Mutating a nanobody against a B12-binding domain protein

The target is a B12-binding domain-containing protein from Desulfosporosinus, possibly just one domain of it. The nanobody's site lies on helices that mix hydrophobic side chains with charged ones.

Target sequence: MSNYYEEISQNVITGQLDRVTQLTQQAIDAGNDPVEIINQGLILGMSVVGARFKSGQMFVPEVLMSARSMTAGMDMVKPLILSEDIPS

Starting nanobody: QVQLVESGGGLVQAGGSLRLSCTASGYTGPFEMVAWYRQAPGKERELVAAIISYDIKVYADSVKGRFTISRDNTKNTVSLQMDSLKPEDTAVYYCNAPVLRGRTGDILGFWGQGTQVTVSS

Modelled complex:
């Protein structure tokens, strides 16, 4: 079992959009639960960014780049959750 | 031209509620972030709340639990519900919608003219 979540979170925090999409696809391909990719990777990373923004440790340009990185990952994963309405 | 218009300010007694709205015109894309700031006379502007993509929300400690930020993309509007208001919440409230152009960090900062909130004892 590979743990992509920490790497996804870190790259959301640092605003590394290409790395976030690459890691997110790898997590999907490895069979990780889409809900966990969202909550433990993407959202968790952005929550750190939000806390740093509130405390003055991150500024708007960095926050916006992190938000774009998180959004790119979310756009990849959210459709998989909706497609799981059909039982296997 | 992009314009942000705040509304919903006014005079309210302590313990009361107000709902502020910030409506954007002249911009067709969704904002990645919209923030509310406030400035009391003689004080520096301070962050109150922000809403980011996928409804990630940030609140100043002084308002957490009392204020709720929300977004209605169908109206291109961000709202700040302010409950349990205190006299120290008295300030001019501004909305701000920074836009990052490309990946180089150029910021277009859009600000409203502000709306007065006055909370009486």
């Amino acid at each position: 079992m590979s743990n992509y979540y920490e790497e996804i979170s870190q790259n959301v925090i640092t605003g590394q959009l290409d790395r976030v999409t690459q890691l997110t696809q790898q997590a999907i391909d490895a069979g990780n639960d889409p809900v966990e990719i969202i909550n433990q990777g993407l959202i968790l990373g952005m929550s750190v960014v939000g806390a740093r923004f509130k405390s003055g440790q991150m500024f708007v340009p960095e926050v916006l780049m992190s938000a774009r990185s998180m959004t790119a990952g979310m756009d990849m994963v959210k459709p998989l959750i909706l497609s799981e309405d059909i039982p296997s | 031209q992009v314009q942000l218009v705040e509304s919903g300010g006014g005079l309210v007694q302590a313990g009361g509620s107000l709902r502020l709205s910030c409506t954007a015109s002249g911009y067709t894309g969704p904002f990645e972030m919209v923030a509310w700031y406030r400035q009391a006379p003689g004080k520096e502007r301070e962050l109150v709340a922000a809403i980011i993509s996928y409804d990630i929300k940030v609140y100043a400690d002084s308002v957490k639990g009392r204020f709720t930020i929300s977004r209605d993309n169908t109206k291109n509007t961000v709202s700040l519900q302010m409950d349990s208001l205190k006299p120290e919440d008295t300030a001019v409230y501004y909305c701000n919608a920074p836009v990052l152009r490309g990946r180089t960090g150029d910021i277009l900062g859009f600000w409203g003219q502000g709306t007065q909130v006055t909370v009486s004892s």

Numbering runs sequentially along each chain, without an antibody scheme. All structures here are computational predictions, and each effect is calculated from the modelled interface rather than measured. Every step mutates the baseline, the best design so far.

What happens when the starting nanobody takes Y54V and L100F? Computed binding goes down sharply. In CDR2, Tyr54 lies against the target's Met70, Thr71, Met74 and Lys78 and hydrogen bonds to its Asp75, while the small valine holds no stable contact. In CDR3, Phe100 keeps leucine's packing partners but loses a backbone hydrogen bond to target Arg68. The missing tyrosine looks like the larger cost, though neither mutation is tested alone.

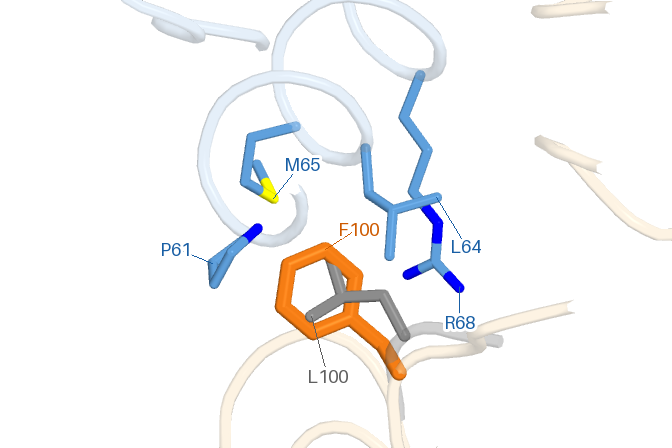
L100F, with the old side chain in gray, the new one in orange, and target Pro61, Leu64, Met65 and Arg68 in blue. Throughout, dashed lines are the polar contacts of just the one model drawn; the text follows the consensus of the predictions, so the two can differ.

How do E32Y, S53Y and L100Q fare? The predicted effect is strongly negative. Both new tyrosines reach target Thr71, but replacing Glu32 in CDR1 removes a salt bridge to target Arg68. Gln100 hydrogen bonds to that arginine while giving up leucine's packing against it and the target's Leu64 and Met65. A polar amide probably suits this greasy patch poorly.

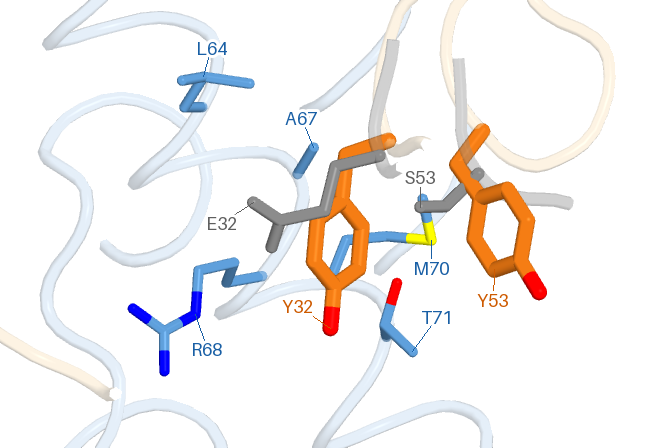
E32Y and S53Y beside target Ala67, Arg68 and Thr71.

What about Y54N, L100W and G102W? Together they are predicted to diminish binding greatly. Asn54 keeps none of tyrosine's contacts. Trp100 covers target Leu64 and Met65, and Trp102 leans on target Arg68, but both positions lose their backbone hydrogen bonds to that arginine. Extra bulk in CDR3 apparently cannot make up for these losses.

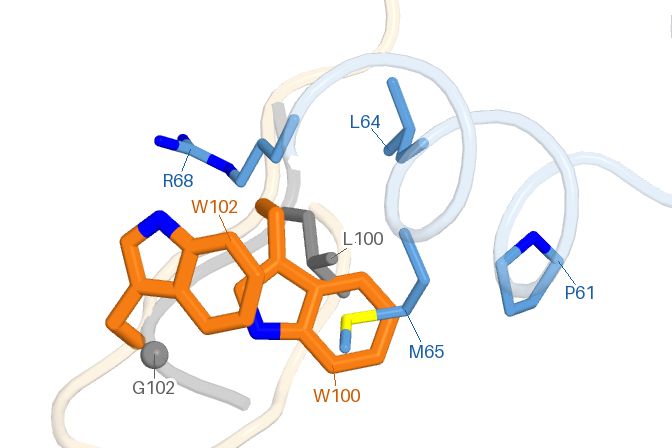
L100W and G102W with target Leu64, Met65 and Arg68.

Do P98A and G109N make a difference? Computed binding stays about level. Ala98 only grazes target Val60 and Leu64, where proline sat snugly, but the nanobody's Met33 and Ile107 pick up contact with that valine, which may compensate. Position 109 has no lasting contact before or after.

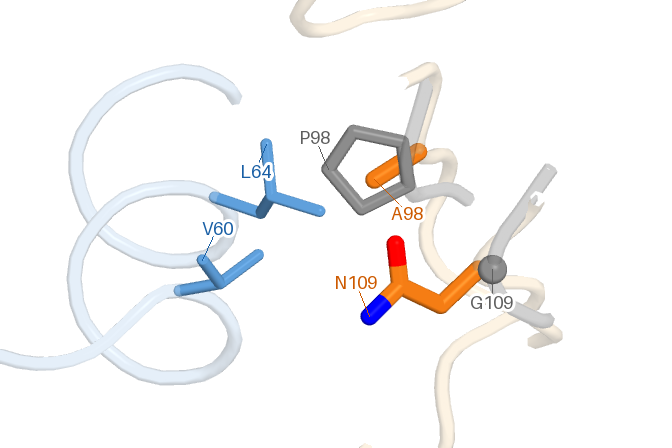
P98A and G109N with target Val60 and Leu64.

What does E32Y do when paired with Y59Q? The predicted effect is roughly neutral. Tyr32 trades the salt bridge for packing against target Ala67, Arg68 and Thr71, while position 59 still just brushes target Lys54. The salt bridge thus seems dispensable, which points to S53Y or L100Q in the earlier drop.

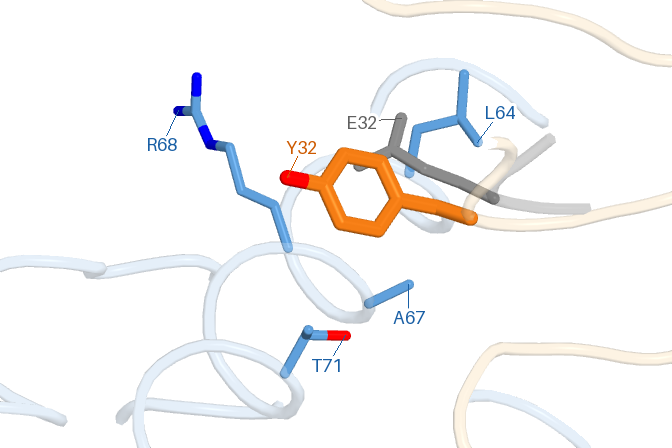
E32Y near target Ala67, Arg68 and Thr71.

How does the nanobody respond to E32L, I52L and I56V? Computed binding goes up, and all three mutations enter the baseline. Leu32 gives up the salt bridge and settles against target Leu64, Ala67 and Arg68. Leu52 eases away from target Met46, while Val56 stays on it. Leucine at 32 plausibly suits the nonpolar surface beside the arginine, but its share cannot be separated from the others.

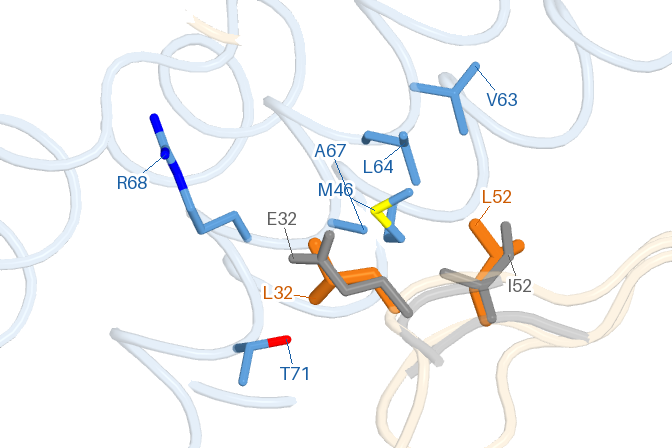
E32L and I52L among target Met46, Leu64, Ala67 and Arg68.

What follows from S53L, V99T and D106A? The predicted effect is negative. Ser53 hydrogen bonds to target Thr71, whereas leucine, lacking a hydroxyl, rests on target Met70. Next door, Tyr54 loses its hydrogen bond to target Asp75. Positions 99 and 106 hardly engage the target, so the disturbance in CDR2 is the likelier cause.

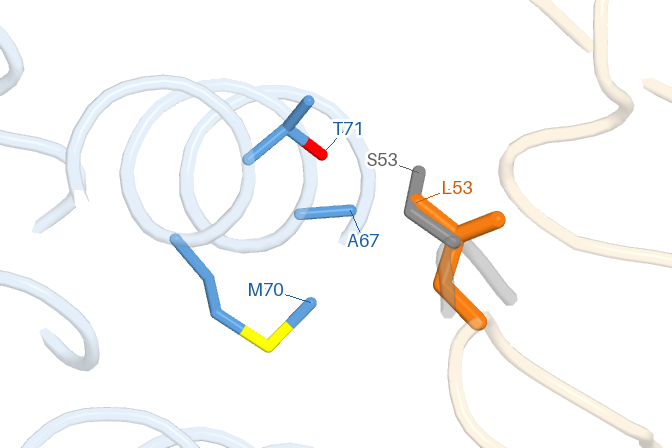
S53L beside target Ala67, Met70 and Thr71.

And if S53L comes with Y54Q? Computed binding goes down steeply. The serine's hydrogen bond disappears again. Gln54 reaches target Ile43, Met70 and Met74 but lets go of the target's Thr71, Asp75 and Lys78. Glutamine seems unable to match tyrosine's combination of a broad ring and a far-reaching hydroxyl.

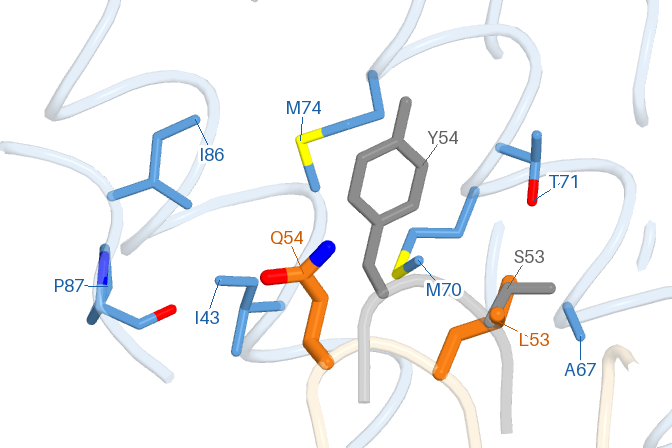
Y54Q and S53L with target Ile43, Ala67, Met70, Thr71 and Met74.

Where do V58F, L100M and R103Y lead? Predicted binding hardly moves. Phe58 gains the target's Met46 and Phe53 but leaves its Lys54. Met100 stays on target Leu64 and Met65 while releasing target Arg68, which forms a backbone hydrogen bond with Tyr103. The gains and losses may simply cancel.

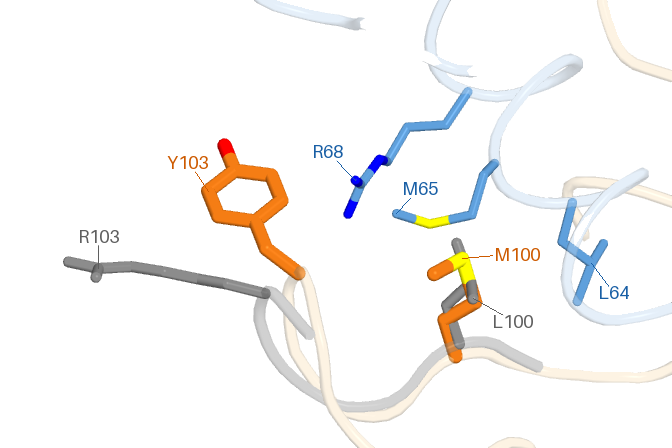
L100M and R103Y near target Leu64, Met65 and Arg68.

What if S53L is combined with P98A and V99T? The predicted effect is close to nil. Leu53 replaces the hydrogen bond to target Thr71 with packing, and Ala98 holds target Leu64 but not Val60. Here Tyr54 keeps its contacts, suggesting that leucine at 53 is tolerable when its neighbor is undisturbed.

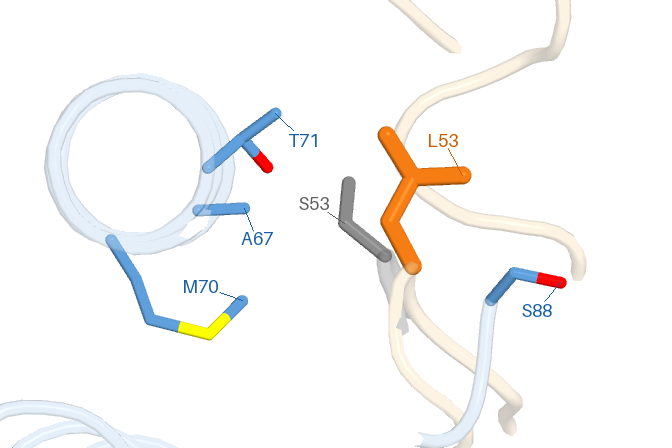
S53L with target Ala67, Met70, Thr71 and Ser88.

How do V58P and V99M play out? They are predicted to diminish binding. Pro58 retains target Gly50 but loses target Lys54, and Met99 remains peripheral. The nanobody's Tyr54 also loses its bond to target Asp75, perhaps because proline constrains the backbone leading out of CDR2.

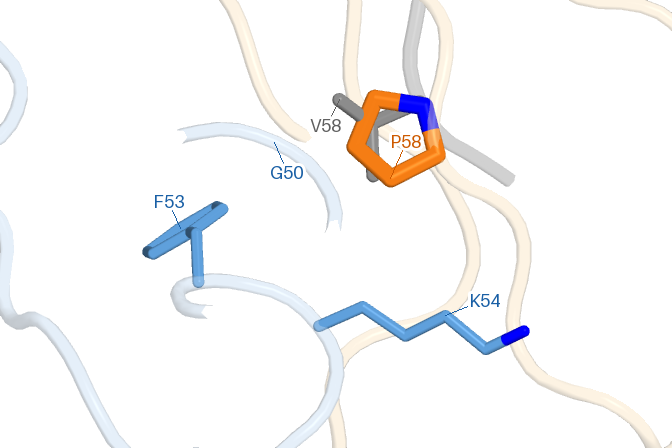
V58P beside target Gly50, Phe53 and Lys54.

Do Y59R, R103G and G105K shift the balance? Computed binding is essentially unchanged. Positions 59 and 103 stay at the fringe. Lys105 meets target Pro61 and forms a salt bridge with target Glu62, and the contacts do not explain why this brings no benefit.

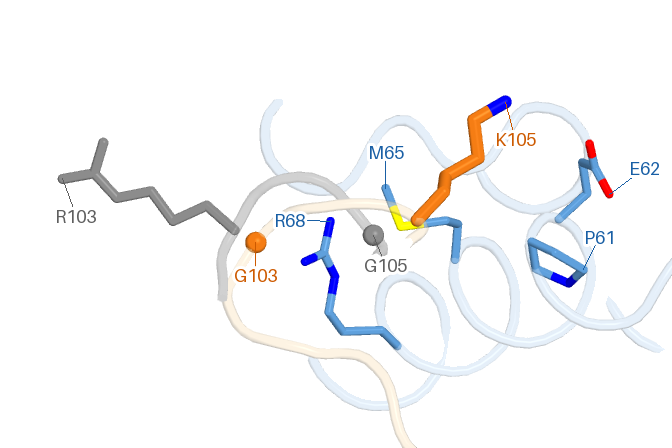
G105K and R103G with target Pro61, Glu62, Met65 and Arg68.

What comes of V99A and G102L? Computed binding goes down. Ala99, like valine, only skims target Leu64, and Leu102 actually adds packing against target Arg68. The contacts offer no clear reason, although the loop may need glycine's flexibility.

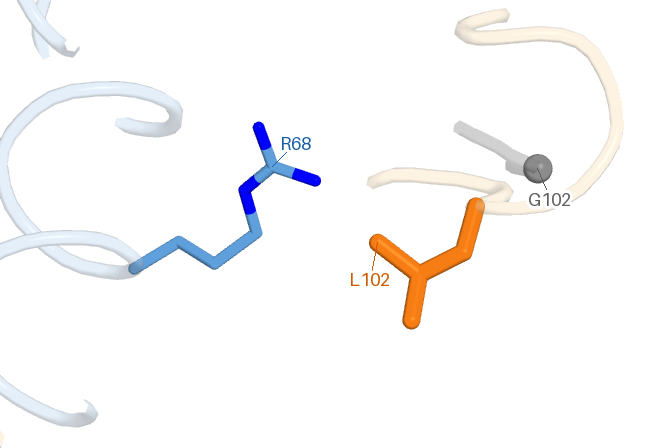
G102L next to target Arg68.

What is the effect of P98M with L100Q? The pair is predicted to diminish binding substantially. Met98 keeps proline's partners, but Gln100 abandons target Leu64 and Met65, and the nanobody's Ile107 comes off target Pro61. Both designs carrying Gln100 fall far, consistent with a need for a hydrophobic side chain there.

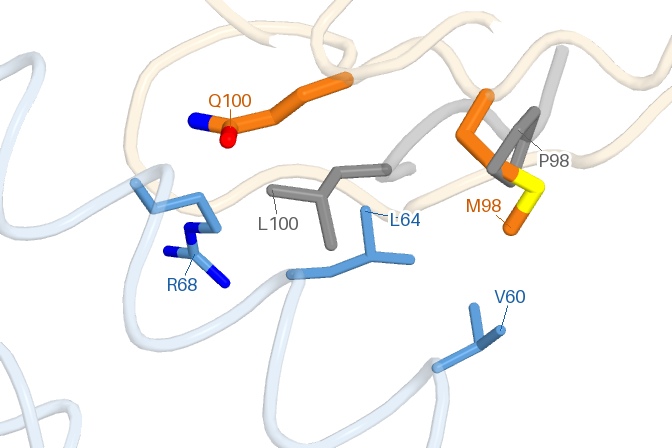
L100Q and P98M with target Val60, Leu64 and Arg68, the old binder overlaid on the new pose.

How about V56F and R103E? These are predicted to boost binding, and both join the baseline. Where Val56 lay against target Met46 alone, the larger phenylalanine spans the target's Ile43, Met46 and Ser47. Glu103 makes no stable contact, though it removes a positive charge near target Arg68. The ring's wider coverage is the more visible explanation, but either mutation could contribute.

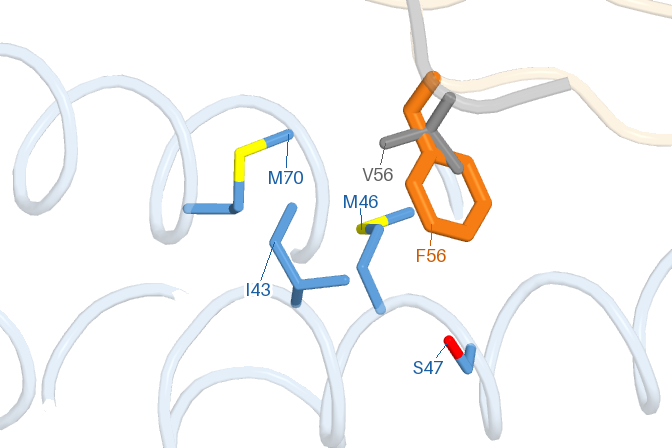
V56F with target Ile43, Met46, Ser47 and Met70.

What do S53F, Y54E and Y59K bring? The predicted effect is severely negative. The nanobody can no longer be placed reliably on the target, so its new contacts are unknown. One possibility is that Glu54 both forfeits the ring's packing and brings a negative charge toward target Asp75.

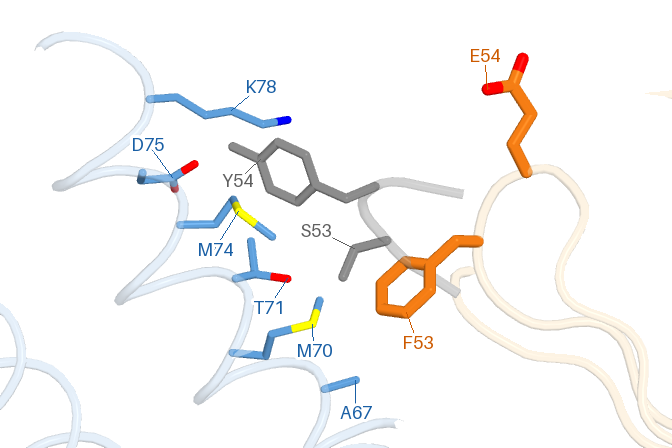
S53F and Y54E with target Thr71, Met74, Asp75 and Lys78.

How do D55Y and G105L compare with the baseline? Computed binding goes down by a wide margin. Asp55 had no firm contact, while Tyr55 reaches the patch used by Tyr54, including target Met74 and Asp75. Ser53 loses its hold on target Thr71, and Leu105 makes only a glancing contact. A second tyrosine may distort CDR2, or losing glycine may strain CDR3.

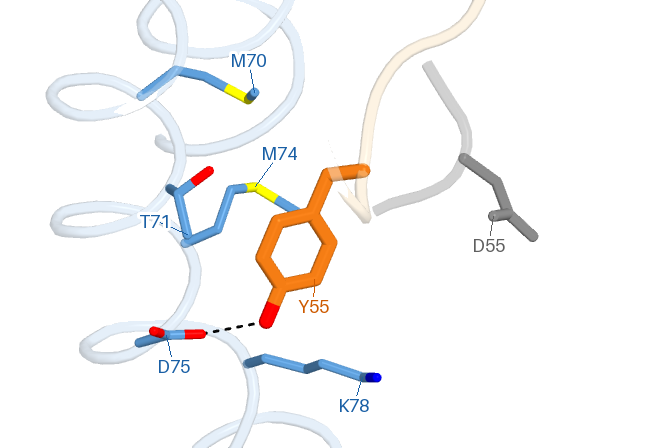
D55Y among target Met70, Thr71, Met74, Asp75 and Lys78.

The best design overall carries E32L, I52L, I56F (by way of valine) and R103E. It is predicted to bind better than the start, with a confidently modelled interface.

Final nanobody: QVQLVESGGGLVQAGGSLRLSCTASGYTGPFLMVAWYRQAPGKERELVAAILSYDFKVYADSVKGRFTISRDNTKNTVSLQMDSLKPEDTAVYYCNAPVLRGETGDILGFWGQGTQVTVSS

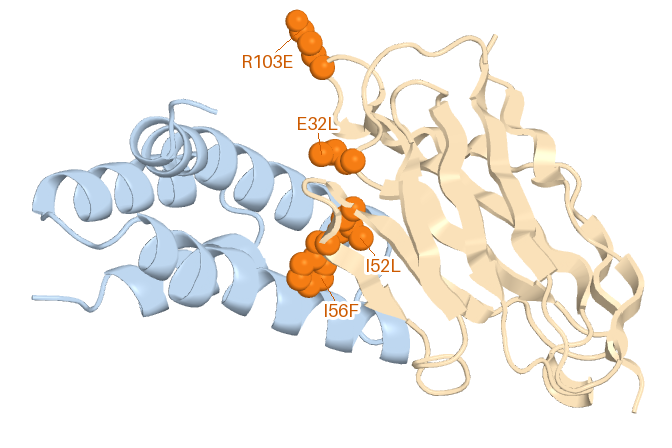
The final complex, with the target in pale blue, the nanobody in pale orange and side chains that differ from the start as orange spheres.

For this target, the predictions favor keeping tyrosine at nanobody position 54, its ring against target Thr71, Met74 and Lys78 and its hydroxyl within reach of target Asp75. Every design replacing it fares far worse, though always alongside other mutations. They also favor hydrophobic coverage of the helices: leucine at 32 by target Leu64, phenylalanine at 56 over target Ile43 and Met46, and leucine, or perhaps methionine, at 100 by target Met65. The nanobody's Met33, Leu47, Val58, Pro98 and Ile107 extend this nonpolar surface, while its Ser53 hydrogen bonds to target Thr71 and its Asp61 pairs with target Lys54.

The predictions disfavor designs with glutamine or an aromatic ring at 100, bulk at 102, proline at 58 or tyrosine at 55. Added contacts alone are a poor guide to computed binding, especially when they come at the expense of CDR2's hydrogen bonds.